The target is the glycine cleavage system H protein of Salinibacter ruber, or possibly one domain of it, and the binder is a nanobody.

Target sequence: MDTPDDLYYTDDHEWLRVENGTATVGITDFAQSELGDIVFVELEPEGTKLGQDDIFGTVEAVKTVSELYMPVGGTITAINTELELSPEVVNEDPYGDGWMIEIELAAPDEAEELMGADAYAEVT

Starting nanobody: QLQLVESGGGLVQAGGSLRLSCTASGSNYDLGWFRQGPGKEREFVAVISGNGGHTYYVDSVKGRFTISRDNAKNTLYLQMNSLKSEDTAVYYCAALRPLLRTPEYWGKGTRVTVSS

Co-folded model of the target and the binder:
Amino acid sequence: MDTPDDLYYTDDHEWLRVENGTATVGITDFAQSELGDIVFVELEPEGTKLGQDDIFGTVEAVKTVSELYMPVGGTITAINTELELSPEVVNEDPYGDGWMIEIELAAPDEAEELMGADAYAEVT
Amino acid sequence: QLQLVESGGGLVQAGGSLRLSCTASGSNYDLGWFRQGPGKEREFVAVISGNGGHTYYVDSVKGRFTISRDNAKNTLYLQMNSLKSEDTAVYYCAALRPLLRTPEYWGKGTRVTVSS
Repeated sequence: MDTPDDLYYTDDHEWLRVENGTATVGITDFAQSELGDIVFVELEPEGTKLGQDDIFGTVEAVKTVSELYMPVGGTITAINTELELSPEVVNEDPYGDGWMIEIELAAPDEAEELMGADAYAEVT
Repeated sequence: QLQLVESGGGLVQAGGSLRLSCTASGSNYDLGWFRQGPGKEREFVAVISGNGGHTYYVDSVKGRFTISRDNAKNTLYLQMNSLKSEDTAVYYCAALRPLLRTPEYWGKGTRVTVSS
């Protein structure tokens, strides 16, 4: 199970890569392996302003449909449009090409309350 | 801490209906119903997402049971219609972490007995 050490993680199996007041969000390698083959991803559009724990999208695997929740508050500045045609990239490269949204952080301190890689590895 | 309190269980004739309620303080959880019949393992019945937009049911209850939530009242419901004797169980409300739907908190349960 891959758990990069430069990311923040949530108990809901989201990862967050923070850079200069912005962040990229996706789901972990553990989460994609537990969900199985992902067949559909729907994301809120660019410009959507969301708080921490607001829904930013939906992921559909063969066995289930689950909602995706904001790990921290922010405004969506980009979405991964590749996922419309190739949602399986989330399974194949969850920390790279399988990224979901990029956000402008509303409150950068919120990310500091999330787990690091070692803490996340203990809950998986 | 999240507290879950079920109510609405009872004795009902086959073909009848019951509505279960669960008071669930807290937000950003998916909520679900599980049940445990006599001598059986606890099994999934239904789940509803935090905003109420998505529901999922075990096949044996599809078309007969309806899960709903009223977030203003912090209340989860299970409407059970066309009840069968195999629906006899203790029904548990549960709070589930999103995405993988891992149960984190459980209620004490409410008993439903369906007589033939």

The site on the target combines a strand running from T64 to Y69, acidic loop residues D12 and D53, and a helical patch comprising F30, A31, E34 and L35. Numbering is sequential along each chain and follows no antibody scheme. All structures and effects on binding described here are computed predictions, not laboratory measurements. Each variant is built on the best design so far, called the reference, which is initially the starting nanobody.

The first variant is N51->Y/H54->L/R101->V. In the reference, N51 rests against target I55, H54 contacts target V65 and hydrogen-bonds to E67, and R101 hydrogen-bonds to target T64 and the V65 backbone. Predicted affinity is far lower, and no reliable complex emerges. Leucine and valine cannot supply those side-chain hydrogen bonds, which may contribute.

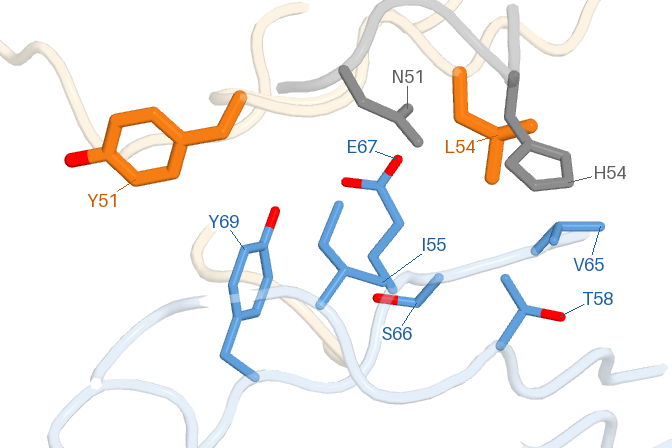
H54->L and N51->Y near target I55, V65 and E67, with old side chains gray, new ones orange and target residues blue. In every panel, a dashed line is a polar contact in that particular model; some don't hold up in repeat predictions, and the text doesn't count them.

G50->R/N51->S/T102->P changes a glycine whose backbone bonds to target Y69, the asparagine beside target I55, and a threonine with no lasting contact. This variant is predicted to bind far worse. Its placement is uncertain, though proline could distort the loop carrying binder residues 97 to 101.

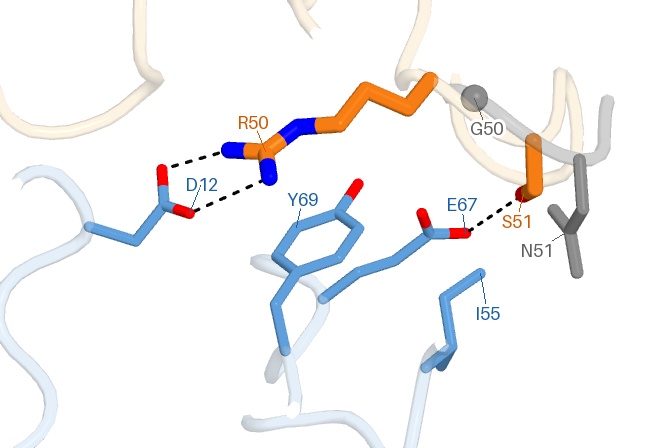
G50->R and N51->S beside target D12, I55, E67 and Y69.

In L99->T/R101->G, the leucine being replaced lies against target I27 and L35 and makes a backbone bond to S66, while the arginine bonds to target T64 and V65. The pair comes out far behind in the prediction, without a dependable pose. Reduced hydrophobic bulk and a floppier loop are both plausible causes.

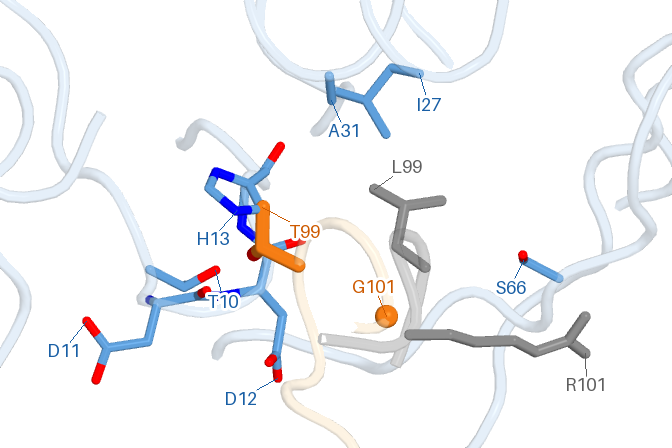
L99->T/R101->G laid onto the reference pose, near target I27, A31 and S66.

G53->T/L100->W/R101->W alters a glycine that grazes target E67, a leucine nestled among target H13, F30, A31, E34 and L35, and the same arginine. The result is a much poorer predicted binder with no settled position. Two tryptophans may be more than this surface can accommodate.

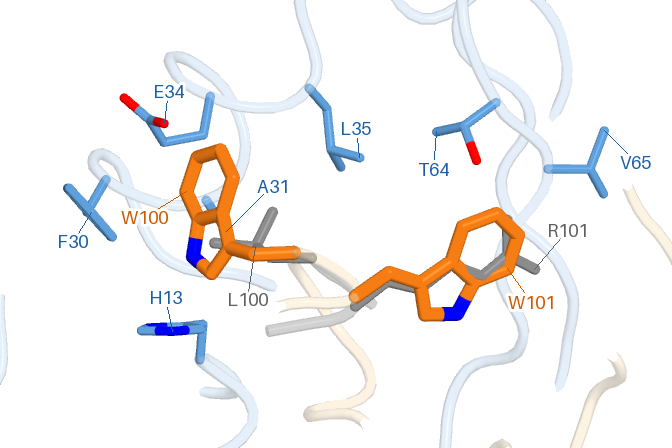
L100->W and R101->W overlaid on the reference pose, by target H13, F30, L35 and T64.

H54->K/R97->L/P98->N replaces the histidine on target V65 and E67, an arginine salt-bridged to target D12, and a proline against target D12 and Y69. Predicted affinity is again far lower. No trustworthy pose is available, but leucine cannot form the salt bridge, and asparagine lacks proline's rigidity.

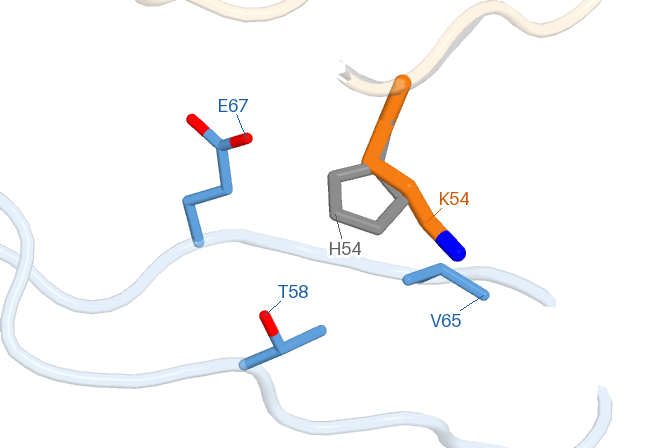
H54->K placed on the reference pose, with target T58, V65 and E67.

The same three residues, with the same contacts, are exchanged in H54->Y/R97->M/P98->A. This combination is also predicted to bind much worse and cannot be placed reliably. Both variants remove binder R97 and P98, suggesting that this pair matters, although neither isolates a swap.

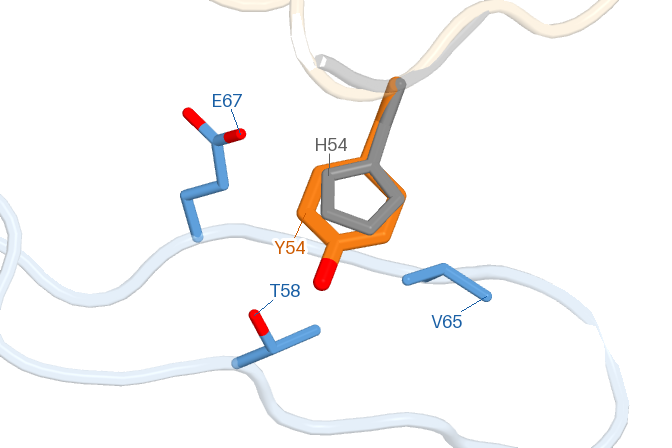
H54->Y superimposed on the reference pose, near target T58, V65 and E67.

N28->K/G50->R/G53->S changes the asparagine resting on target D53, the glycine bonded to target Y69 and the glycine skimming target E67. It comes out ahead in the prediction and becomes the reference. R50 forms salt bridges with target D12 and D53 and lies against Y69, keeping the backbone bond, whereas K28 has no steady partner and S53 only brushes target I55. Binder R101 gains a salt bridge to target E67, while binder S49 loses its bond there. Added positive charge probably suits this acidic surface.

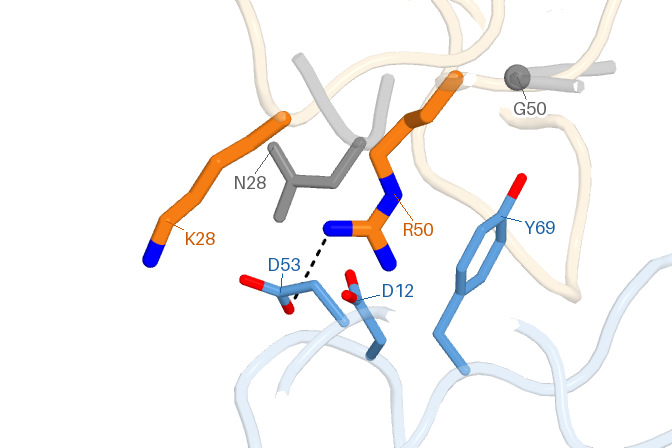
G50->R and N28->K with target D12, D53 and Y69.

R50->M/Y56->V/L99->I replaces the arginine bridging target D12 and D53, a tyrosine that contacts target V65 and bonds to E67, and the leucine on target I27 and L35. The variant is a far poorer predicted binder. With no credible pose, lost charge, lost aromatic surface and altered branching at binder position 99 all remain possible explanations.

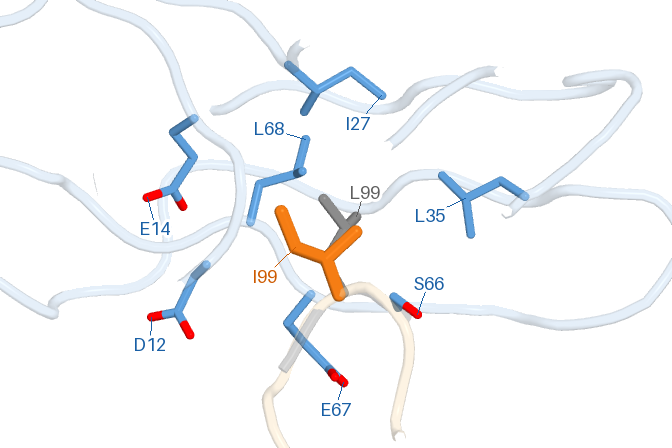
L99->I among target I27, L35, S66 and L68.

R50->G/N51->S takes away the arginine paired with target D12 and D53 and shortens an asparagine that now scarcely reaches target I55. Predicted affinity is far higher, and this variant becomes the reference. G50 and S51 both make backbone hydrogen bonds with target E67, and the serine side chain adds another. Binder K28 now takes over the salt bridges to target D12 and D53. The small residues seem to let the loop settle around target E67 while lysine satisfies the acids.

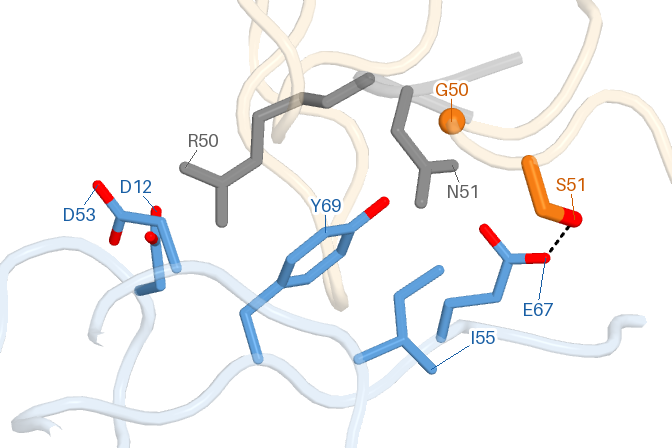
R50->G/N51->S near target D12, D53, I55 and E67.

The single swap H54->Y changes a histidine that at this stage touches only target V65. It is predicted to bind better and is carried forward. Y54 spreads across target T58, V65 and E67, although binder R101 loses its bond to target T64. The larger ring probably covers the strand surface more fully. The same swap appeared earlier alongside R97->M/P98->A, which shows how little a combined result can say about one member.

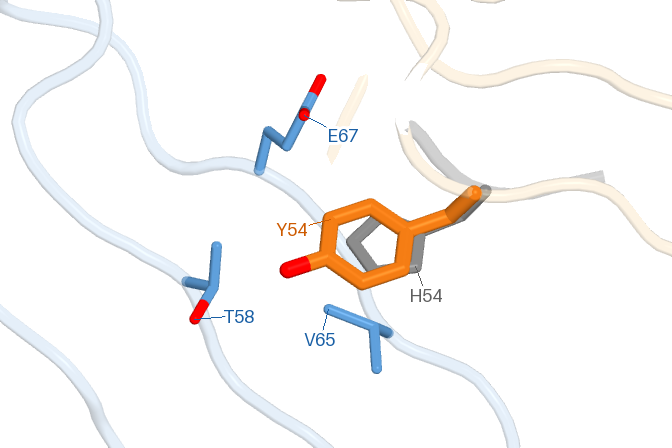
H54->Y against target T58, V65 and E67.

S27->G removes a side chain in marginal contact with target D53. Predicted affinity is essentially unchanged, and the reference is retained. Glycine makes no persistent contact, consistent with a peripheral position that contributes little.

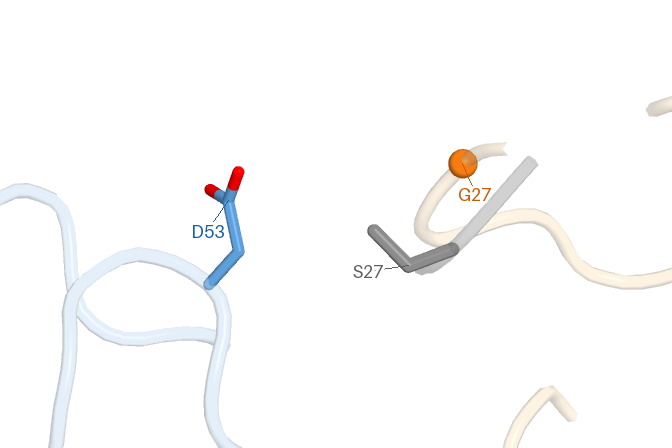
S27->G beside target D53.

D30->L replaces an aspartate that sits close to the like charge of target E67. The variant comes out far behind in the prediction. L30 finds no stable partner and the pose shifts, with binder K28 no longer nestling against target D53, nor binder Y54 against target T58. The aspartate may help hold the binding geometry despite its apparently unfavorable charge.

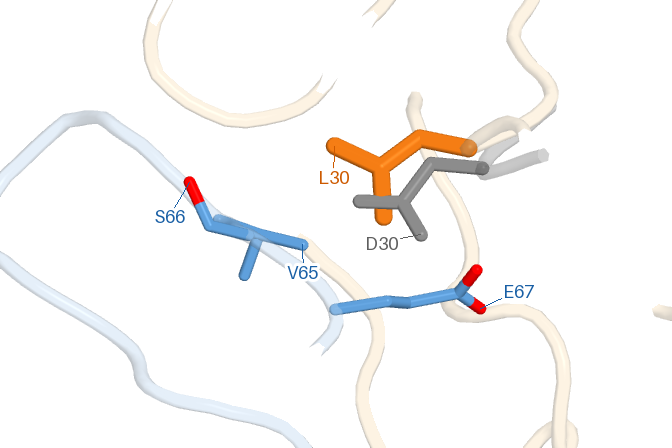
D30->L near target V65, S66 and E67, with the old binder laid onto the new pose.

Y54->H/R101->I exchanges the tyrosine covering target T58, V65 and E67 and the arginine bonded to the target's V65 backbone. It is predicted to bind much worse. H54 keeps target T58 and V65 but not E67, and I101 leans on target T64 without the hydrogen bond. Some contacts form elsewhere, but binder R97 loses its salt bridge to target D12. Histidine has already trailed tyrosine here, and the lost polar contacts probably add to the cost.

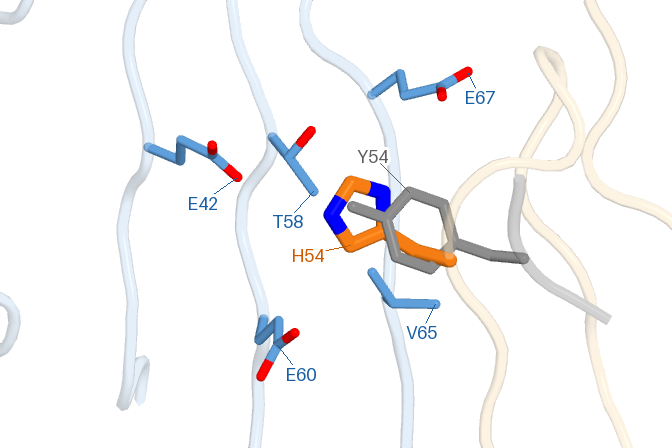
Y54->H with target T58, V65 and E67.

S51->N enlarges the serine that bonds to target E67 through both backbone and side chain. This swap alone gives a far poorer predicted binder. Asparagine keeps those bonds and adds contact with target I55, so its own interactions do not explain the result. Binder S49 and Y54 both lose packing against target E67, and Y54 also leaves target T58, suggesting that the extra bulk displaces its neighbors.

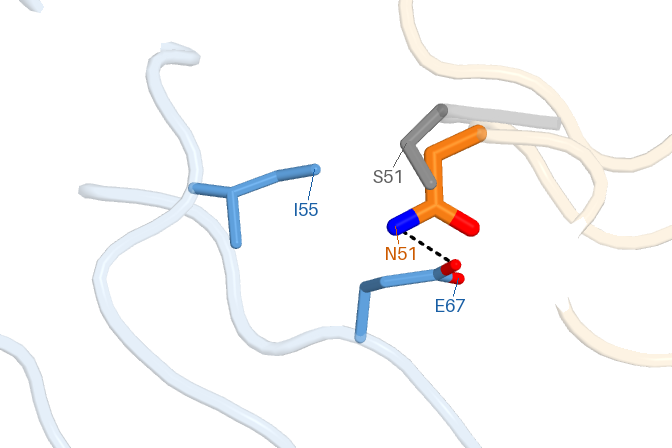
S51->N next to target I55 and E67.

S51->P/L99->V alters the same serine together with the leucine seated on target I27 and L35. Predicted affinity is much lower. P51 touches target I55 and E67 without hydrogen bonding, and binder S49 and G50 lose their bonds to target E67 too. V99 keeps its backbone bond to target S66 but appears too short to reach the hydrophobic pair. Either swap could account for the drop.

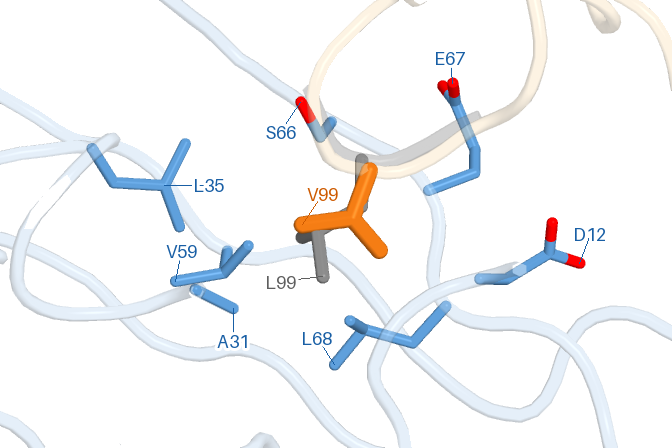
L99->V near target A31, L35, S66 and L68.

G50->R/S53->D/Y54->I changes three residues around target E67: the glycine bonded to it, a serine that grazes it and the tyrosine lying over it. The variant is predicted to bind worse. R50 reaches the target's D53 backbone and Y69 but forms no salt bridges this time. The binder's new D53 brings negative charge near target E67, and I54 misses target T58, so repulsion and reduced coverage are likely contributors.

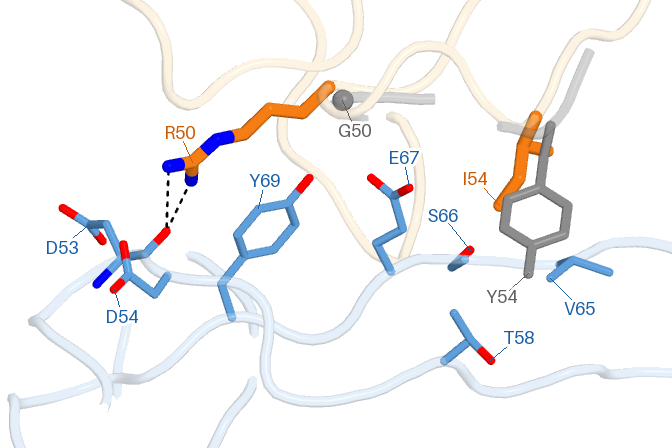
Y54->I and G50->R with target D53, T58, V65, E67 and Y69.

Y54->N/Y56->P/R101->Y replaces the tyrosine on target T58, V65 and E67, a tyrosine that touches target T64 and bonds to the V65 backbone, and the arginine also bonded to that backbone. It comes out far behind in the prediction. N54 retains only target V65 and P56 has no steady contact, while Y101 keeps the backbone bond and rests on target V65 and S66. Losing the two original aromatic rings is a plausible cause.

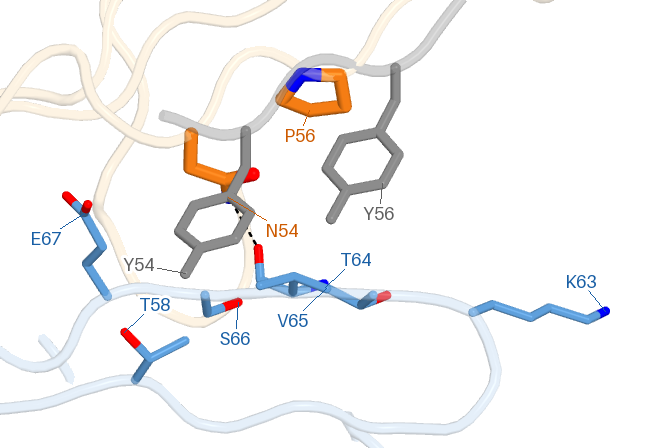
Y54->N and Y56->P along target T58, T64, V65 and E67.

The best design overall is the reference established by the single H54->Y swap. It differs from the start by N28->K/N51->S/G53->S/H54->Y, is predicted to bind far better, and has a confidently modelled interface.

Final nanobody: QLQLVESGGGLVQAGGSLRLSCTASGSKYDLGWFRQGPGKEREFVAVISGSGSYTYYVDSVKGRFTISRDNAKNTLYLQMNSLKSEDTAVYYCAALRPLLRTPEYWGKGTRVTVSS

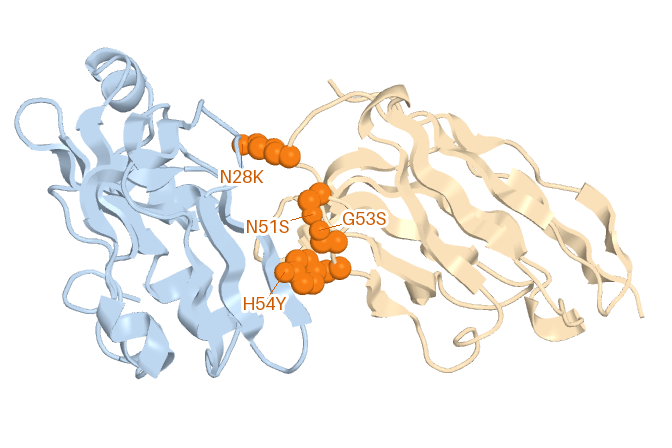
The final complex, with the target pale blue, the binder pale orange and side chains that differ from the start as orange spheres.

The predictions favor a binder that surrounds target E67 with hydrogen bonds from small residues, namely S49, G50 and S51, and covers the adjacent strand surface with tyrosines at binder positions 54 and 56. Target D12 and D53 are best met by positive charge, with binder K28 bridging both and R97 pairing with D12. Binder P98 rests on target D12 and Y69, leucines at binder positions 99 and 100 fit the patch around target I27, F30 and L35, and binder R101 bonds to the target backbone, although support for these residues, and for Y56 and R97, comes only from contacts and combined swaps. The predictions argue against asparagine at binder position 51 and leucine in place of binder D30. They also disfavor combinations that put proline at binder position 51 or 56, add an acid beside target E67, or reshape the binder's 97 to 101 loop.